The target is trans-aconitate 2-methyltransferase, an enzyme that methylates trans-aconitate. The site combines a helical face, an exposed strand and the loops around them, and a 71-residue minibinder meets it with a sheet of strands and a short tail.

Target sequence: MLQMGGRGNAAEILEVLDAVLENERWSRYFTDFPIPYGFYGPEEYGVWLEKVGIAAVRVELIPKDMIHEGREGLAAWIRTTWLPYTQKVPEGLRGEFIREIVDRYIEKHPPDDQGTAHIRMMRLEVEATTILQPHL

Starting binder sequence: GRFYFKKDGNTVSYSYDDDDDDISVSLYRNKNPDGTYSFKLVIVVDNRRLTFKGTSDDPNHFKLQGDLLPQ

Modelled complex:
Amino acid sequence: MLQMGGRGNAAEILEVLDAVLENERWSRYFTDFPIPYGFYGPEEYGVWLEKVGIAAVRVELIPKDMIHEGREGLAAWIRTTWLPYTQKVPEGLRGEFIREIVDRYIEKHPPDDQGTAHIRMMRLEVEATTILQPHL
Amino acid sequence: GRFYFKKDGNTVSYSYDDDDDDISVSLYRNKNPDGTYSFKLVIVVDNRRLTFKGTSDDPNHFKLQGDLLPQ
């Protein structure tokens, strides 16, 4: 399990998920569901690195544009990548769940004139030096 | 919180744990056979494990990357 998404990563999908889960049809499967993602910013990473004696030279949030082939591409991505959410829903209902996410996302964020769906992602990058614990 | 340092052959690690804040931070450096260094940074916060990896020719300087979304 690896994480490098930063603050704001996939925010529009997460907003759609929040909206979908306002419906009791879906929210019933998400009782006691801790948010599975820690998308932190430069401030948090700066504090954490300092605790182990690392001097951050650069900690940046970098916007990235992730693209998918319309509705089908987006659905495939959600089916394969958002497993912490989709696996909570009974298998026989997952198709409907994913379709509702896709429909809401596309309604708010229509594909471009080439039919491409765009997802805003945020990559956190760290460049650092060890300033270094003197070895005792 | 508590700091830990360990050196074992080609591997050096620095760790910090703070039970009150439910956080741990660990940096590992391993010297590779080709003379480069592999770095791994592991942060555990709010029961989430964040792992970053990278390599460098310099034992004291590194850049780290991870995936944009967890699996």

All structures and outcomes here come from computation, not from measurement. Mutations are always in the binder, and three-letter residue names belong to the target unless marked as the binder's. Each mutant is compared with the parent sequence, the best design so far.

What happens if we change leucine 68 to proline? This tail leucine rests on the target's Met121 and Arg123, and its backbone hydrogen-bonds to Asn9. Predicted binding stays about the same, and the parent sequence stands. Proline finds no steady partner, and binder Leu69 leaves Trp77, Thr81 and Trp82, suggesting that this arrangement of the tail contributes little.

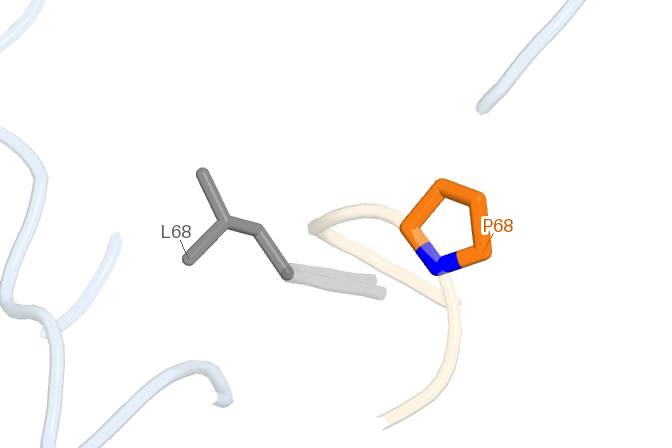
Leucine 68 to proline is shown with the old binder overlaid on the new pose, old side chain gray and new orange; target residues, elsewhere blue, are too distant to appear. The close-ups each come from a single predicted structure, whose polar contacts are dashed; the discussion ignores those that don't recur across predictions.

What about leucine 68 to arginine, putting a charge beside those same partners? Again, predicted binding hardly moves, and the mutation is dropped. Arginine only grazes the start of the target chain, and binder Asp67 loses its backbone bond to Gly5. The leucine's contacts appear dispensable.

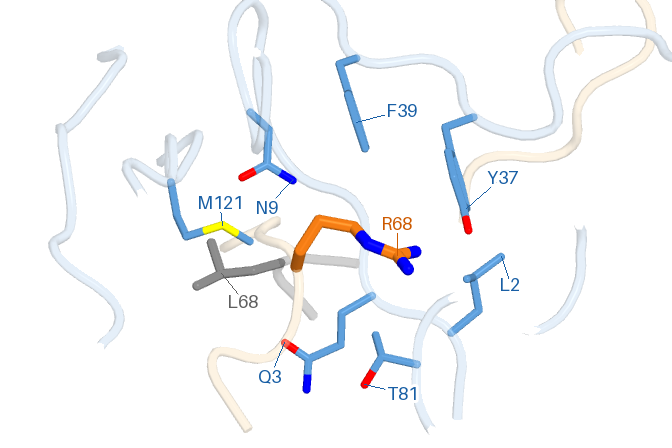
Leucine 68 to arginine is shown with target residues including Gln3, Asn9 and Met121.

How does a mutant fare with phenylalanine 3 to aspartate, aspartate 67 to valine and leucine 69 to lysine? The phenylalanine touches the target's Lys51, the aspartate pairs with Gly5, and the leucine sits among Phe39, Trp77, Thr81, Trp82 and Met121. The prediction is level, so nothing carries forward. Position 3 disengages, valine brushes Met4 and lysine lies against Gln3. New contacts from binder Phe5 and Val12 to Leu132 may offset the losses.

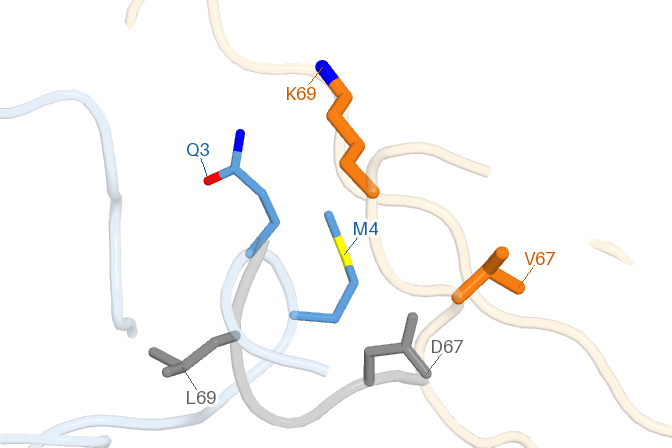
Leucine 69 to lysine and aspartate 67 to valine are overlaid near the target's Gln3 and Met4.

What follows from aspartate 46 to glutamine with glutamine 65 to glutamate? The first, in a loop, hydrogen-bonds to the target's Tyr40; the second, on strand six, has no steady partner. Binding is predicted to be similar, and neither is kept. The new glutamine preserves the bond, which apparently needs no charge, while glutamate merely skims Leu2.

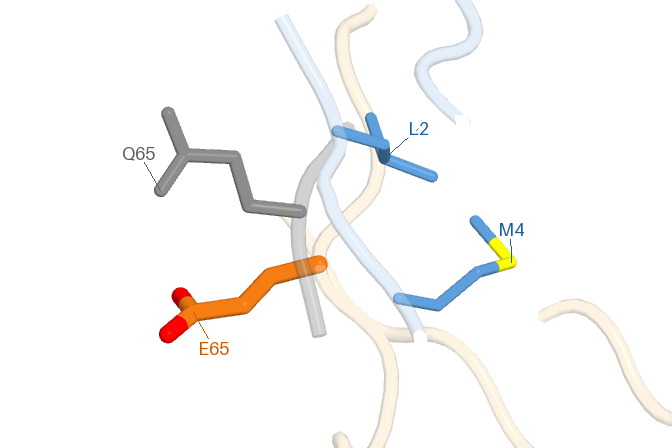
Glutamine 65 to glutamate is shown beside the target's Leu2 and Met4.

What would you expect from phenylalanine 3 to tyrosine, arginine 48 to histidine and aspartate 67 to glutamate? Positions 3 and 67 meet the target's Lys51 and Gly5. The arginine, on strand five, lies along Tyr37 and Gly38, bonding to Tyr40 and the backbones of Ile35 and Tyr37. Predicted binding is essentially unchanged, and the parent sequence stays. Histidine still touches the loop but loses those bonds. Tyrosine's new bond to the Lys51 backbone and glutamate's contact with Gln3 may compensate.

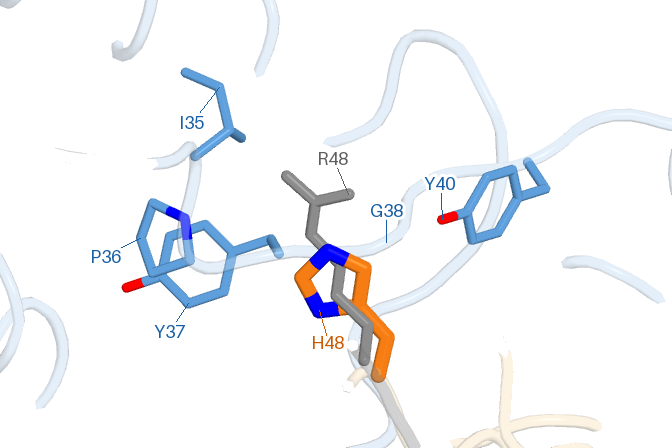
Arginine 48 to histidine is shown with the target's Ile35, Tyr37, Gly38 and Tyr40.

What if we combine leucine 41 to tyrosine with phenylalanine 52 to tyrosine? On neighboring strands, the leucine touches the target's Leu49, and the phenylalanine Met4 and Tyr45. This pair is predicted to weaken binding and is discarded. The binder can no longer be placed reliably, so its contacts are uncertain. Extra bulk and hydroxyl groups may suit this hydrophobic face poorly, though neither mutation can be singled out.

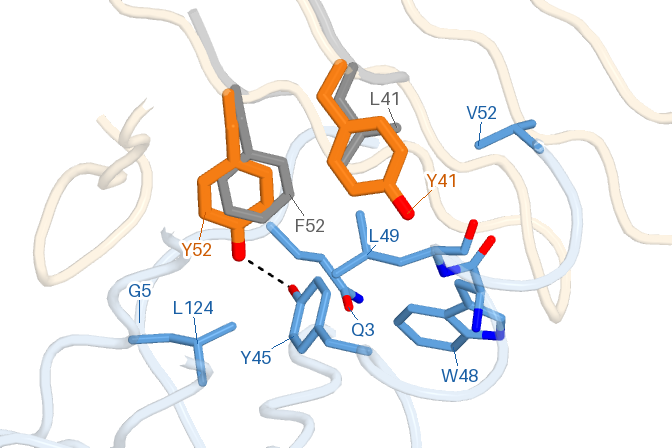
Leucine 41 to tyrosine and phenylalanine 52 to tyrosine are shown near the target's Tyr45, Trp48 and Leu49.

How much does branching matter when we change leucine 69 to isoleucine, in the target's aromatic patch around Phe39, Trp77 and Trp82? Predicted binding is about equal, and leucine remains. Isoleucine holds most of the patch, exchanging Trp77 for Tyr37, so either hydrophobic shape seems acceptable.

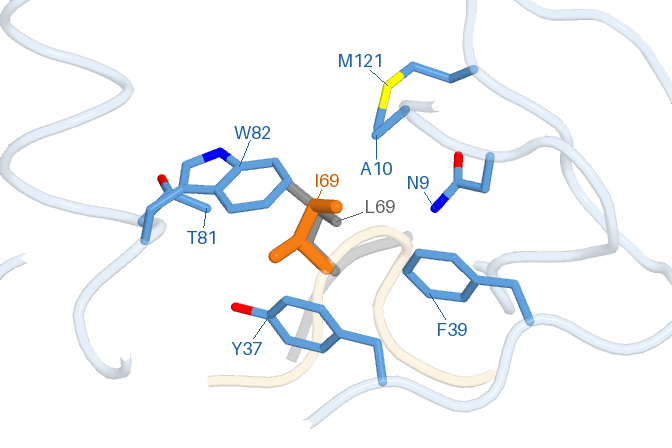
Leucine 69 to isoleucine is shown among the target's Tyr37, Phe39, Trp82 and Met121.

And arginine 49 to glutamate with leucine 68 to valine? The arginine, on strand five, only brushes the target's Met1 and Gln3; the leucine meets Asn9, Met121 and Arg123. No real change in binding is predicted, and both are left behind. Glutamate stays peripheral and valine retains Arg123. A new salt bridge from binder Lys63 to Glu125 perhaps balances a looser tail.

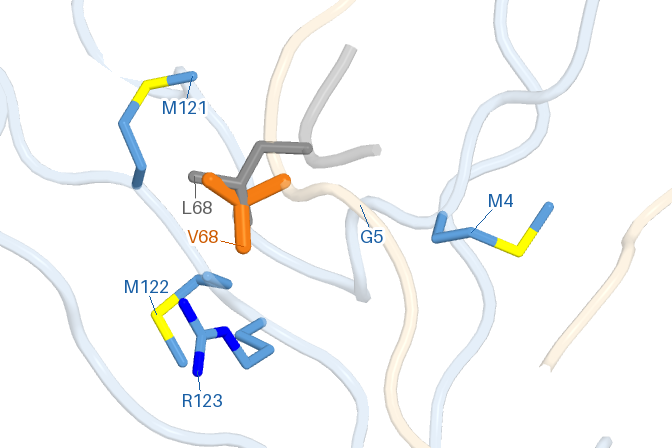
Leucine 68 to valine is shown near the target's Met121, Met122 and Arg123.

What does phenylalanine 5 to tryptophan do on strand one, where the old ring touches the target's His135? It is predicted to strengthen binding, and this mutant becomes the parent sequence. Tryptophan covers both Pro134 and His135, and binder Tyr14 also reaches Pro134. The broader ring probably gives the target's terminal loop a better surface, since proline stacks well against aromatics.

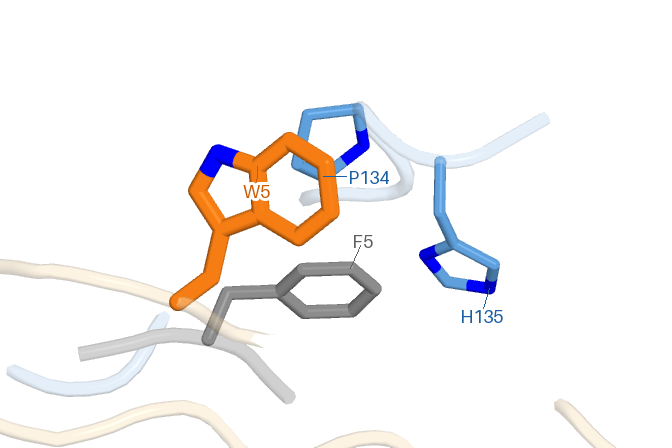
Phenylalanine 5 to tryptophan is shown beside the target's Pro134 and His135.

Where do phenylalanine 62 to asparagine and glutamine 71 to histidine take us? The phenylalanine, on strand six, touches the target's Ile54 and Thr130 and pairs with the Ala128 backbone; the terminal glutamine skims the Thr81 region. Predicted binding holds steady, and neither is adopted. Asparagine keeps only Thr130, and histidine grazes Pro36. Binder Leu64 now contacts Ile54, possibly covering for the missing ring.

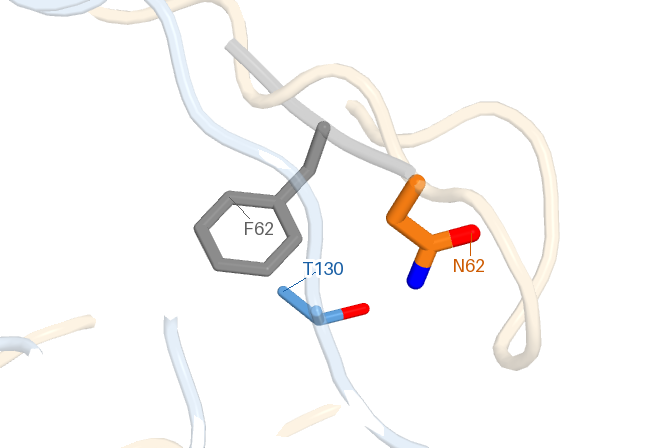
Phenylalanine 62 to asparagine is overlaid beside the target's Thr130.

What about phenylalanine 62 to tryptophan, starting from those same contacts? Weaker binding is predicted, so phenylalanine stays. Tryptophan retains the old partners and adds packing against the target's Val126 and Ala128. However, contacts with Met1 and Leu2 disappear elsewhere, and binder Lys63 approaches the similarly charged Arg58. In this setting, the rearrangement may cost more than the packing returns.

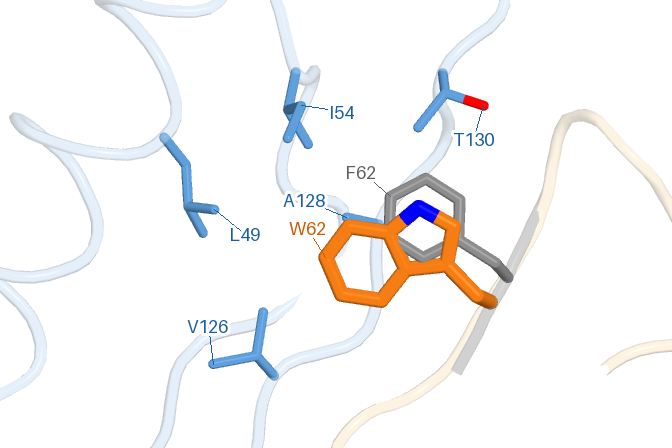
Phenylalanine 62 to tryptophan is shown among the target's Ile54, Val126, Ala128 and Thr130.

How does the tail respond to proline 70 to methionine, where proline lightly touches the target's Tyr37 and Phe39? The mutant is predicted to bind about as well and is set aside. Methionine reaches Phe39, Thr81, Trp82 and Met121, but binder Trp5 loses His135, so gains and losses may cancel.

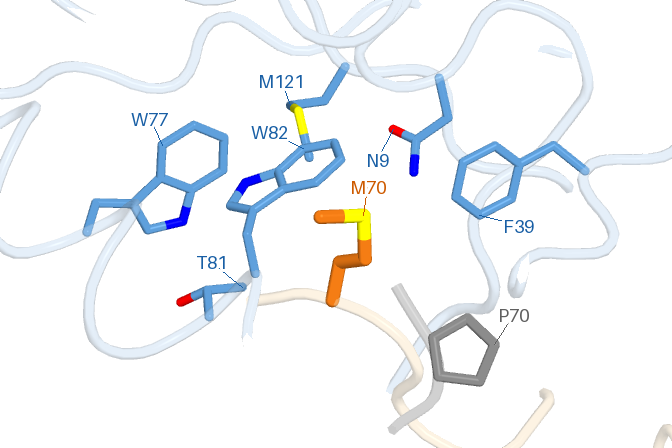
Proline 70 to methionine is overlaid among the target's Phe39, Thr81, Trp82 and Met121.

What comes of tyrosine 14 to phenylalanine, isoleucine 23 to valine and glutamine 65 to tryptophan? The tyrosine, on strand two, contacts the target's Val52, Leu132, Pro134 and His135 and bonds to the Leu132 backbone. The isoleucine, on strand three, meets Trp48, and the glutamine brushes Met1 and Gln3. Together the mutations are predicted to weaken binding, and none survives. Phenylalanine retains only packing with Leu132, valine loses Trp48, and tryptophan finds Arg123. Removing the hydroxyl or shortening the isoleucine could be responsible, but the effects are not separated.

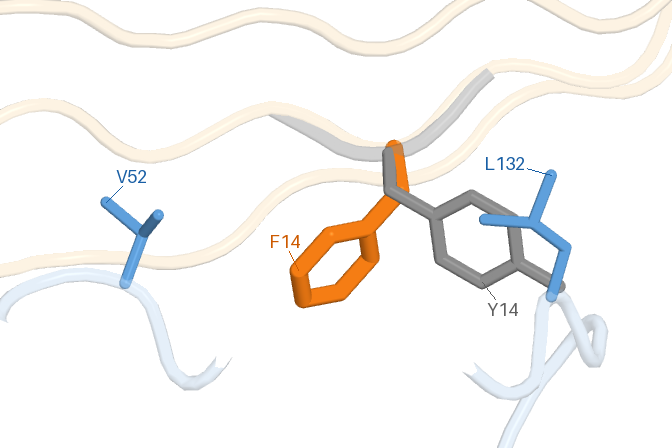
Tyrosine 14 to phenylalanine is overlaid near the target's Val52 and Leu132.

What does leucine 68 to proline do in the current parent sequence? Here leucine rests on the target's Arg123, with backbone bonds to Gly5 and Asn9. Predicted binding is again unaffected, and leucine stays. Proline, lacking a backbone amide hydrogen, makes neither bond and only skims Met4, Gly5 and Asn9, suggesting that those bonds matter little.

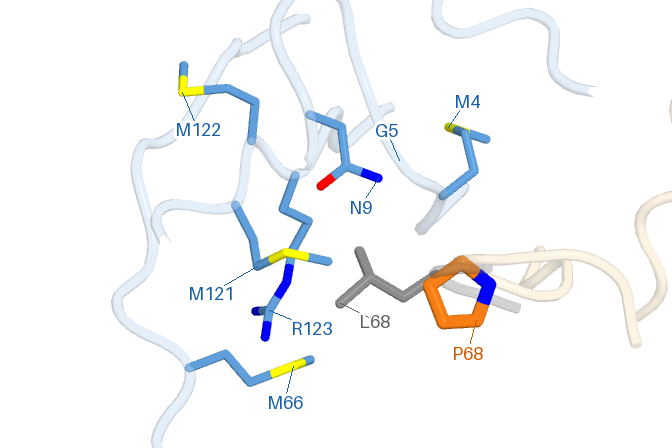
Leucine 68 to proline is shown near the target's Met4, Gly5, Asn9 and Arg123.

How would you judge phenylalanine 3 to tyrosine with tyrosine 16 to leucine? The phenylalanine now touches the target's Val52 and Leu132, while the old tyrosine, on strand two, lies against Lys51 and hydrogen-bonds to it. Predicted binding weakens, and the parent sequence is retained. Position 3 only grazes Lys51; leucine touches Lys51 and Val52 without the bond. The binder shifts, and its Trp5 and Tyr14 lose contacts with the terminal loop, which may outweigh new salt bridges to Lys51.

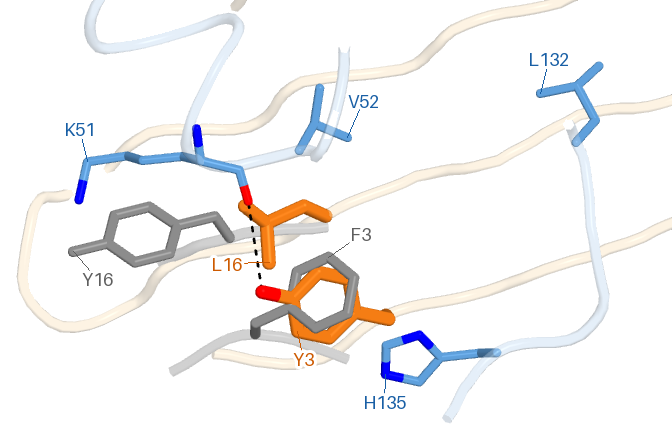
Tyrosine 16 to leucine and phenylalanine 3 to tyrosine are shown near the target's Lys51, Val52, Leu132 and His135.

What if we pair leucine 64 to valine with aspartate 67 to phenylalanine? On strand six, the leucine makes backbone bonds to the target's first three residues, and the aspartate brushes Gln3 through Gly5. The pair is predicted to strengthen binding, and both join the parent sequence. The binder repositions: valine pairs with the Val126 backbone, and phenylalanine nestles among the target's Lys64, Met66, Met121 and Arg123. Strand pairing and hydrophobic burial may act together, though neither mutation is tested alone.

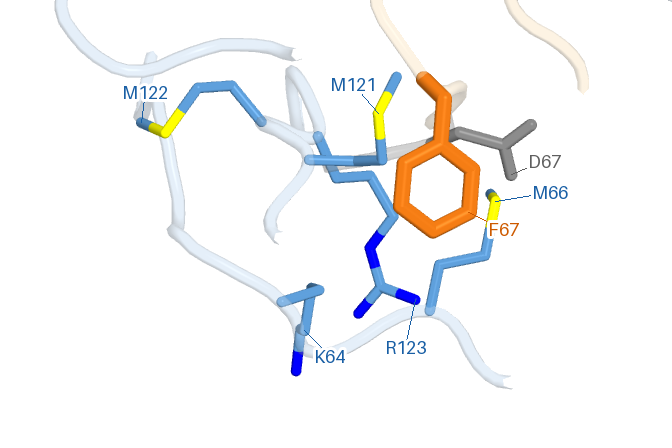
Aspartate 67 to phenylalanine is overlaid among the target's Lys64, Met66, Met121 and Arg123.

What results from phenylalanine 3 to methionine, leucine 50 to glutamine and leucine 69 to isoleucine? The old residues touch the target's Val52, Tyr45 and Thr81, respectively. Stronger binding is predicted, and all three carry forward. Methionine keeps Val52; glutamine, on strand five, hydrogen-bonds to Tyr45 and the Gly38 backbone; isoleucine reaches Tyr37, Phe39, Trp82 and Met121. The new bonds and the refilled aromatic patch plausibly help, but the credit cannot be divided.

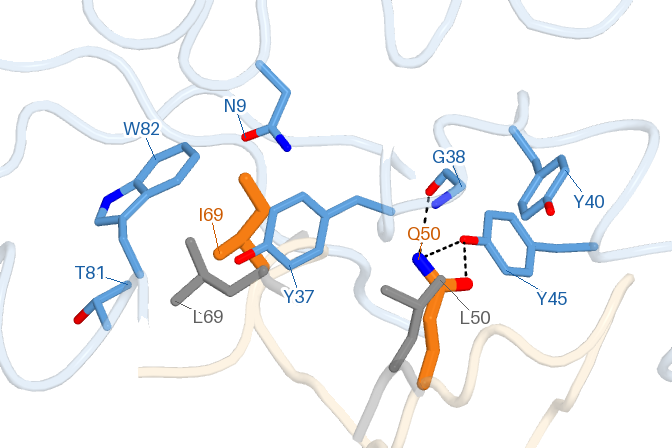
Leucine 69 to isoleucine and leucine 50 to glutamine are shown with the target's Tyr37, Gly38, Tyr45 and Trp82.

And phenylalanine 62 to tryptophan with glutamine 65 to serine? The ring now contacts the target's Ile54, Ala128 and Thr130, and the glutamine lies against Arg123 and Glu125. Predicted binding is comparable, so neither is kept. Tryptophan loses Thr130, while serine keeps Glu125 and hydrogen-bonds to Arg123. The contacts do not settle whether serine or the changed surroundings make tryptophan tolerable here.

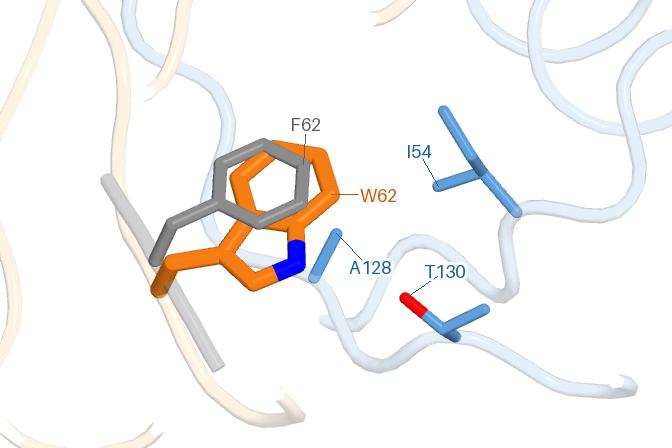
Phenylalanine 62 to tryptophan is shown beside the target's Ile54, Ala128 and Thr130.

The best design carries the new binder residues Met3, Trp5, Gln50, Val64, Phe67 and Ile69. It is predicted to bind far better than the start, with a confidently modelled interface.

Final binder sequence: GRMYWKKDGNTVSYSYDDDDDDISVSLYRNKNPDGTYSFKLVIVVDNRRQTFKGTSDDPNHFKVQGFLIPQ

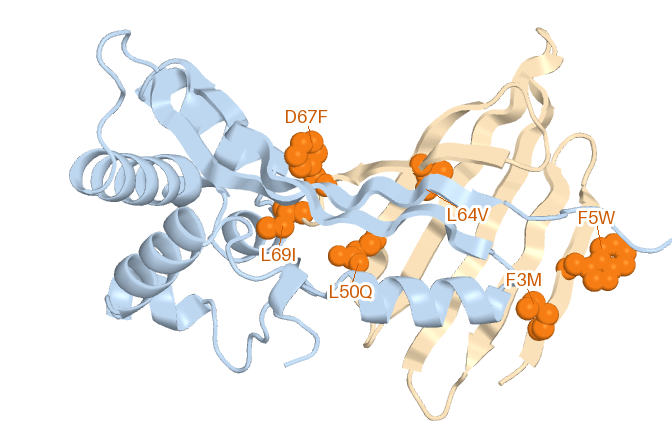
The final complex is shown with the target pale blue, the binder pale orange and the changed side chains as orange spheres.

So what does this target want? The predictions favor a hydrophobic sheet face, with binder positions 23, 25, 41, 43 and 52 covering the helix around Tyr45, Trp48 and Leu49. They favor an edge strand whose positions 62, 64, 66 and 68 pair with the target backbone from Ala128 to Met122. The target's terminal loop suits tryptophan at binder position 5, probably supported by tyrosine at 14. On the evidence of combined mutations, position 67 suits an aromatic ring, 69 a branched hydrophobic side chain, and 50 a hydrogen-bonding amide.

The predictions discourage paired tyrosines at 41 and 52, and the combinations that remove the tyrosines at 14 or 16 or shorten isoleucine 23. Tryptophan at 62 offers no predicted gain and can cost, a reminder that extra local contacts must be weighed against changes across the whole interface.